# Nanobody design against a Microvirga DUF930 protein

The target was a DUF930 domain-containing protein from Microvirga, possibly a single domain of it. The site combined helices near the start and end of the chain with a strand and neighboring loops. The binder was a 121-residue nanobody (VHH), numbered sequentially. All structures here were computed, and each outcome reflects a model's rating of the interface, not a measurement.

Target sequence: MLPLFEEETRLEQLCDLEAMAQIAALRLFLPDRVVAYAKADTRIVGDTLIADGAAFRSKRLWYGLSFTCGLSANRQAVESFAFTLGSEIPQRLWEKYNLPDPSLDSD

Starting nanobody: QVQLVESGGGLVQAGGSLRLSCAASGFTKRVWRMEWYRQAPGKEREGVARIRSNGHGTRYADSVKGRFTISRDNAKNTVYLQMNSLKPEDTAVYYCNVLLITNSVIDPRYWGQGTQVTVSA

Predicted structure:
Amino acid sequence: MLPLFEEETRLEQLCDLEAMAQIAALRLFLPDRVVAYAKADTRIVGDTLIADGAAFRSKRLWYGLSFTCGLSANRQAVESFAFTLGSEIPQRLWEKYNLPDPSLDSD
Amino acid sequence: QVQLVESGGGLVQAGGSLRLSCAASGFTKRVWRMEWYRQAPGKEREGVARIRSNGHGTRYADSVKGRFTISRDNAKNTVYLQMNSLKPEDTAVYYCNVLLITNSVIDPRYWGQGTQVTVSA
Repeated sequence: MLPLFEEETRLEQLCDLEAMAQIAALRLFLPDRVVAYAKADTRIVGDTLIADGAAFRSKRLWYGLSFTCGLSANRQAVESFAFTLGSEIPQRLWEKYNLPDPSLDSD
Repeated sequence: QVQLVESGGGLVQAGGSLRLSCAASGFTKRVWRMEWYRQAPGKEREGVARIRSNGHGTRYADSVKGRFTISRDNAKNTVYLQMNSLKPEDTAVYYCNVLLITNSVIDPRYWGQGTQVTVSA
């Protein structure tokens, strides 16, 4: 098992990939990035990662996202996933909410 | 290139204090998460403290809560770890890292070379 903060990052990224797939399946957005810890830190309860302040990006805009990501016992796979989409996050709030700005990142 | 330079380590008596600095350079991104880790001889590396670039969401390992404080100076791209009430158990090489929150699917992580902290009884 990775150290405390490294393991949380691994789990966040695993759940972020599932979030993108689940949102894409709605056929309403083209998600290409999820940040699980945008507005708030994630929490882990048992084998469940909870992201109450997540965000996803579609077509260079950020939207709110809340999800619950159930992990396998060995924490290598997502076993269950539930989410709620939020409204567009105004660009003036992106830095405050830990969100990268594609127009400013040239590299 | 992204570079992280830790400083402020040294030898201190139990009960004393040290302030570690982690100066980051080589990136222009304003959105990041920085963490302090430590590794004592013969032990696994462990997370100590975490801070986000916006100042929210500080986290601490249970073993250091109430004694260590993480803080930041974004103008200098520098993160600090104030270590008070030091114990011999805090003896370790302290490493910082930065997780750059980018437009890519995978956020890159960069590590410093570490600074030694030794707490004598």

Each design added swaps to the parent sequence, meaning the best one so far, and was compared with it. Residues belong to the binder unless labeled as the target's.

## R30D+V48L+L100P

R30D+V48L+L100P pushed predicted binding upward. In CDR1, R30 had formed a salt bridge with target E95, whereas D30 put a negative charge near it, so this contact did not explain the gain. Framework position 48 still only grazed target F5, and CDR3 position 100 made no lasting contact. Further along CDR3, I106 now met target Q13 and R109 met target E6, perhaps because proline stiffened the loop. All three swaps were carried forward.

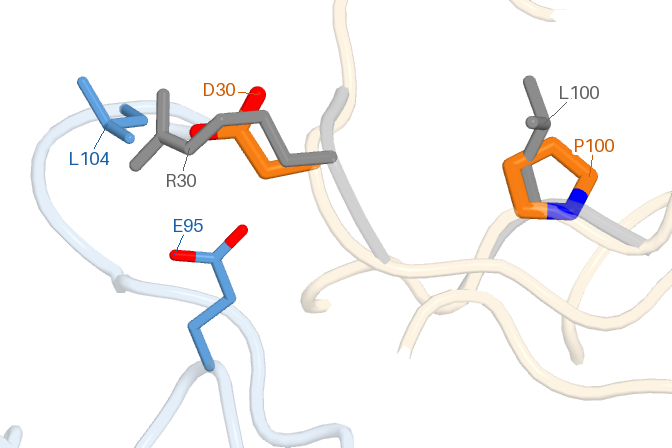
R30D and L100P with target E95 and L104, showing old side chains in gray, new ones in orange and target residues in blue. These views use one predicted model apiece and draw its polar contacts as dashes; the description keeps to bonds found in a majority of the models.

## R50S+S53Y

Predicted binding by the R50S+S53Y variant trailed that of the parent sequence. Both positions lie in CDR2. S50 still touched target F5 but, being short and neutral, could not keep arginine's salt bridge to target E8. The bulky Y53 lost serine's hydrogen bond to target N98. Either loss could have mattered.

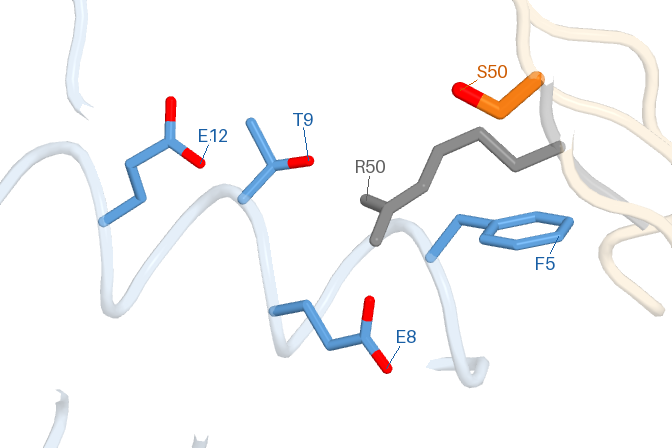
R50S with target F5, E8, T9 and E12.

## V31I+L99Y

V31I+L99Y was judged detrimental to modelled binding. In CDR1, V31 had rested against target N98, while I31 found no stable partner. In CDR3, Y99 touched target T9 as leucine had, and R109 lost its hydrogen bond to that threonine, though it gained a salt bridge to target E6. The larger side chains may have disturbed the local fit.

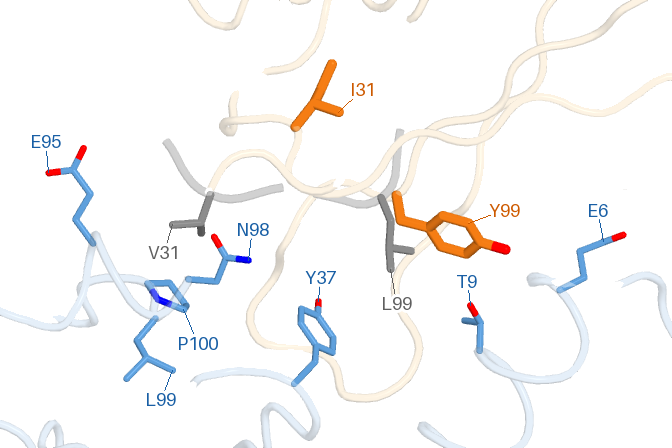
L99Y and V31I with target residues including T9, E95 and N98.

## G47E+V105L

In the G47E+V105L mutant, predicted binding was diminished. Framework G47 had only skimmed the target. E47 lay against target L4 and F5 and made backbone hydrogen bonds, but brought its charge close to target E6, a plausible source of repulsion. Y37 also lost its bond to that residue's backbone. In CDR3, L105 traded a backbone hydrogen bond to target R33 for contact with target M20.

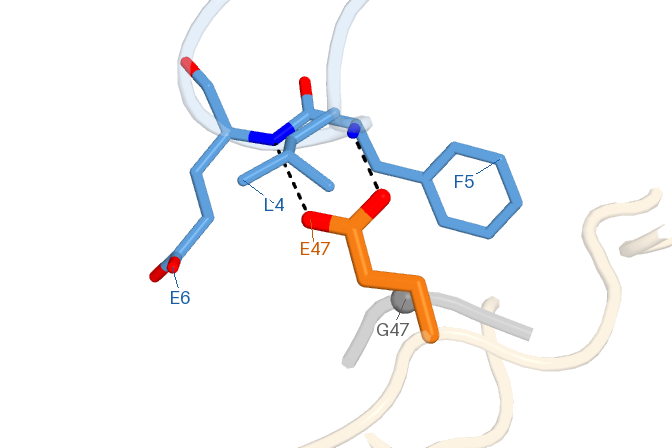
G47E with target L4, F5 and E6.

## R50G+D107Y

With R50G+D107Y, the binder was predicted to hold the target far less firmly, and its pose shifted. G50 lost the salt bridge to target E8 and most contact with target F5. In CDR3, Y107 gave up aspartate's salt bridge to target R33 and merely brushed target Q13. Removing both charge pairs probably loosened the docking.

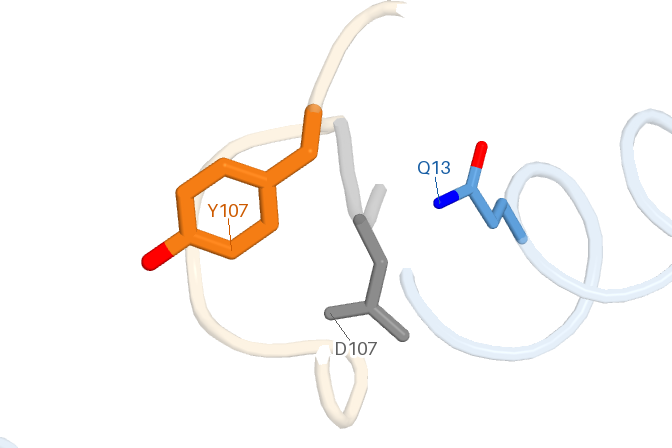
D107Y with target Q13, the old binder laid onto the new pose.

## R52K+S104T

R52K+S104T moved predicted binding upward. In CDR2, R52 had hydrogen-bonded to the backbone of target Y37 and A38. K52 kept the first bond, lay against target Y37 and N98, and formed a salt bridge with target D41. Nearby, S53 and N54 gained backbone bonds to target N98, and R50 bonded to target T9. In CDR3, T104 lost serine's backbone bond to target R33, so a better-seated CDR2 seemed the likelier explanation. Both swaps were kept.

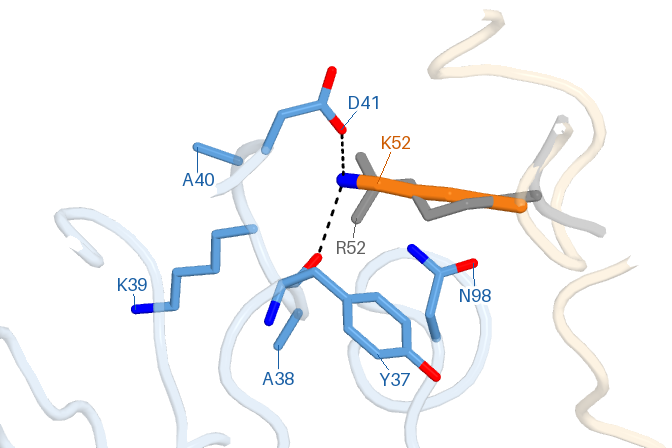
R52K with target residues including Y37, A38, D41 and N98.

## N54D+V105Q

Modelled binding by N54D+V105Q resembled that of the parent sequence, which stayed in place. In CDR2, D54 lost asparagine's hydrogen bond to the backbone of target K96 but bonded to target N98, perhaps a fair exchange for a similarly sized side chain. Q105, like valine, scarcely reached target L17.

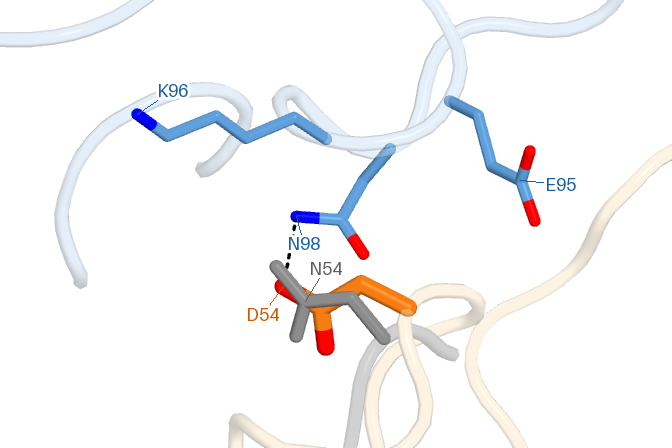
N54D with target E95, K96 and N98.

## L48K+R50L+N54H

The computed verdict on L48K+R50L+N54H was unfavorable. K48 remained marginal to the interface. L50 preserved contact with target F5, but its hydrocarbon side chain could not replace arginine's salt bridge to target E8 or hydrogen bonds to target F5 and T9. H54 lay against target E95 and N98 and bonded to the backbone of target L99, giving up asparagine's bonds to target K96 and N98.

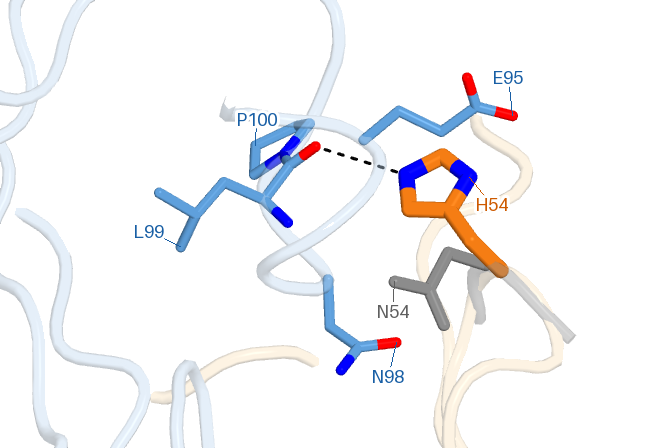
N54H with target E95, N98, L99 and P100, the old binder laid onto the new pose.

## P100R+T102G

The CDR3 mutant P100R+T102G showed reduced predicted binding. Neither proline nor arginine at position 100 engaged the target consistently. G102 gained a backbone hydrogen bond to target R33, which threonine had only grazed. The local contacts thus did not explain the decline, although R50 lost its hydrogen bonds to target F5 and T9.

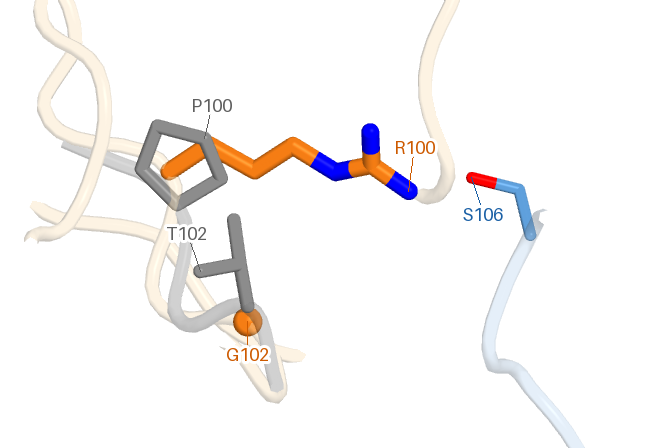
T102G and P100R with target S106.

## L48W+I101Y

With L48W+I101Y, the modelled hold on the target was much weaker. W48 reached target L2, a new contact. In CDR3, I101 had nestled against target R33, V35 and P100, but Y101 retained only target R33. Tyrosine may have been too large for this partly nonpolar patch, though tryptophan could also have strained the framework.

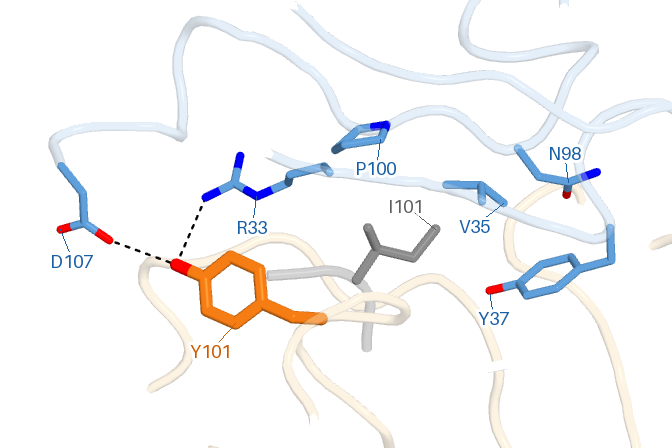
I101Y with target residues including R33, V35 and P100.

## A49D+R109K

A49D+R109K drove predicted binding downward. Framework position 49 hardly met target F5 either way, so any cost of its new charge may have arisen within the nanobody. R109 had lain along target E6 and T9, hydrogen-bonding to the latter, whereas K109 only skimmed target E6. D107 and W111 also lost their contacts with target Q13 and E6, respectively.

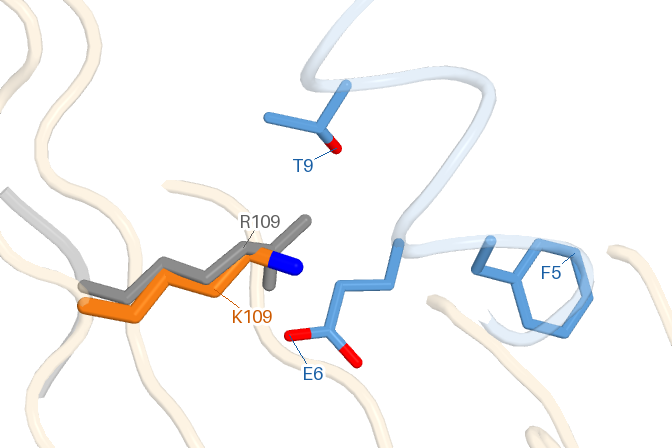
R109K with target F5, E6 and T9.

## K52Y+V105D

Expected binding by K52Y+V105D fell short of the parent sequence's. Y52 still lay against target Y37 and N98, but a neutral hydrogen bond replaced the salt bridge to target D41, and the bond to the target Y37 backbone disappeared. D105 lost valine's faint contact with target L17. R50 also shed hydrogen bonds, suggesting that the ring unsettled CDR2.

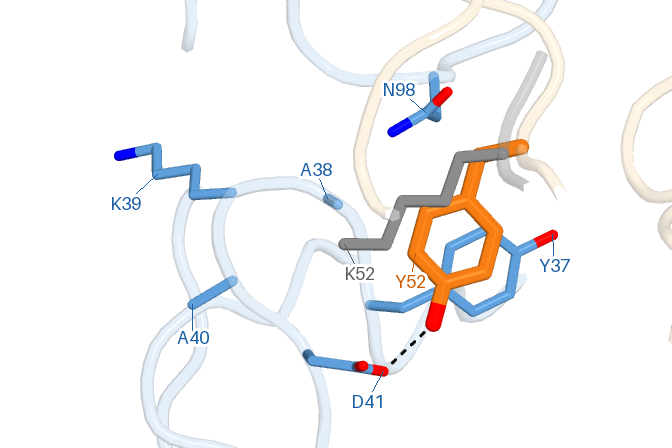
K52Y with target residues including Y37, D41 and N98.

## I101P+R109P

I101P+R109P was judged beneficial to predicted binding. P101 let go of target R33 but kept the nonpolar contacts with target V35 and P100 that tyrosine had lost. P109 gave up all of arginine's contacts, so their loss alone was unlikely to explain the A49D+R109K result. L99 now met target Q13, and T102 met target L17. The prolines, which restrict backbone motion, may have held CDR3 in a better-fitting shape. Both joined the parent sequence.

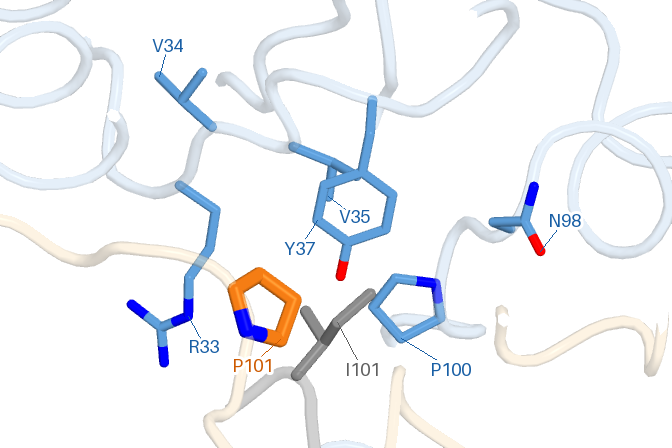
I101P with target residues including R33, V35 and P100.

## S53H+T104F

For mutant S53H+T104F, computed binding was diminished. H53 kept the backbone bond to target N98 but exchanged serine's other bond there for one to target E95. F104 settled against target P31 and D32, which threonine had only brushed. The added contact did not pay off, and as with S53Y, a ring at position 53 may have fitted poorly.

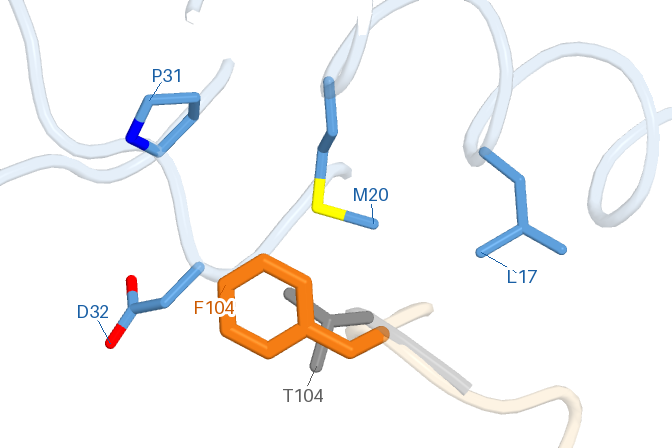
T104F with target L17, M20, P31 and D32.

## K29F+P100R

With K29F+P100R, the binder was predicted to grip the target less firmly. In CDR1, K29 had leaned on target L104, but F29 made no lasting contact despite being more hydrophobic. R100 came only just within reach of target R33, and L99 moved from target Q13 to T9, hinting at a rearranged CDR3.

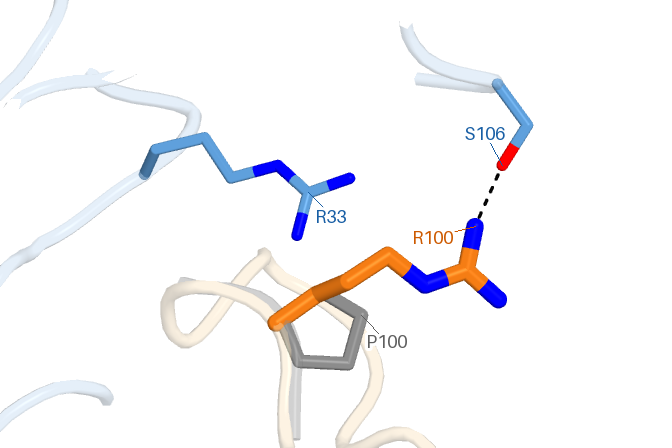
P100R with target R33 and S106.

## D30V+R50M

D30V+R50M sent predicted binding sharply downward. V30 lost aspartate's slight contact with target L104. M50 still lay against target F5 but made none of arginine's polar links to target F5, E8 and T9. Methionine offered length without charge, which suggested that nonpolar contact alone was insufficient here.

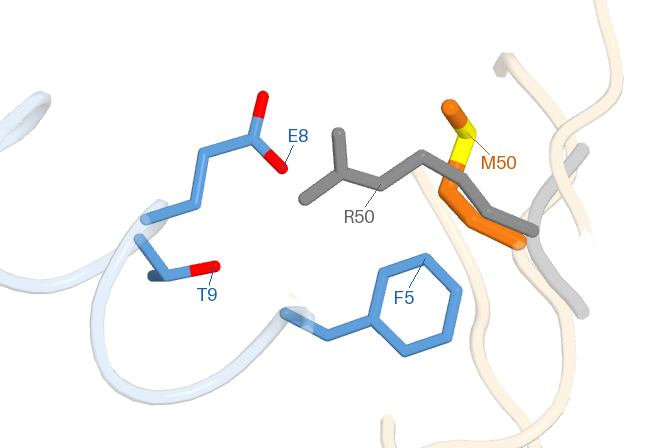
R50M with target F5, E8 and T9.

## I51M+P100R+T102G

Predicted binding by I51M+P100R+T102G was about level with that of the parent sequence, which was retained. CDR2 position 51 stayed out of contact, and R100 grazed target L104 and D105. G102 lost threonine's hydrogen bonds to target D16 and V34 and its contact with target L17. New contacts from V31 to target E95, N98 and P100 may have compensated. P100R+T102G had fared worse earlier, so its effect appeared to depend on the surrounding sequence.

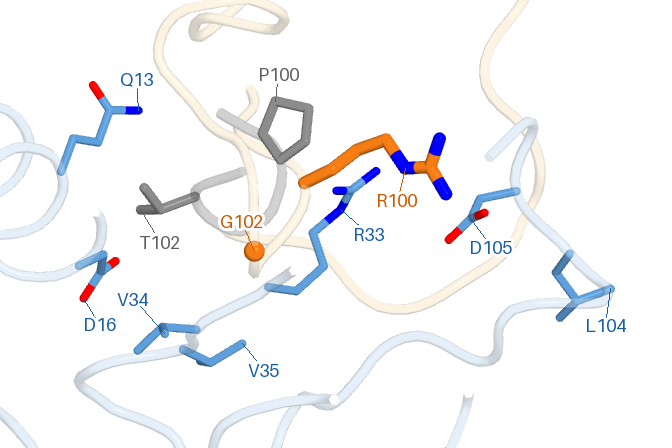
T102G and P100R with target residues including D16, V34, L104 and D105.

## Best design

The best design carried R30D+V48L+R52K+L100P+I101P+S104T+R109P. Its predicted binding was far better than that of the starting nanobody, and its interface was modelled with confidence.

Final sequence: QVQLVESGGGLVQAGGSLRLSCAASGFTKDVWRMEWYRQAPGKEREGLARIKSNGHGTRYADSVKGRFTISRDNAKNTVYLQMNSLKPEDTAVYYCNVLPPTNTVIDPPYWGQGTQVTVSA

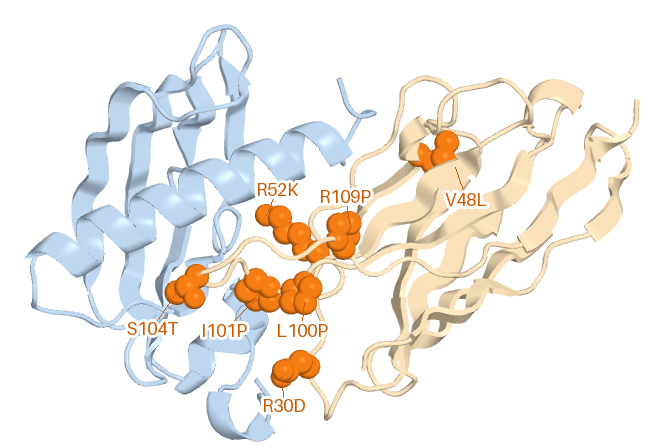
The final complex, with the target in pale blue, the binder in pale orange and side chains that differ from the start as orange spheres.

## What the predictions favored

Because swaps always came in groups, preferences at single positions remained inferences. The predictions favored positive side chains facing the target's acidic residues: R50 and R59 at target E8, R45 at target E6, R33 at target E12 and K52 at target D41. The evidence was strongest for R50, since every design replacing it fared worse. Around target F5, E35 and both R50 and R59 supplied close contact, while framework Y37 and W111 lay against target E6.

Near target N98, small polar side chains suited positions 53 and 54, with aspartate tolerated at 54. In CDR3, the predictions favored a compact nonpolar residue at 101 against target V35 and P100, with L99, T102 and I106 along the helix bearing target Q13 and L17. Prolines at 100 and 109 featured in improved designs without making lasting contacts themselves.

Designs fared worse when they put rings at positions 52, 53, 99, 104 or 107, tyrosine at 101, or charged residues at framework positions 47 to 49. Added bulk and new contacts generally did not make up for lost salt bridges and hydrogen bonds.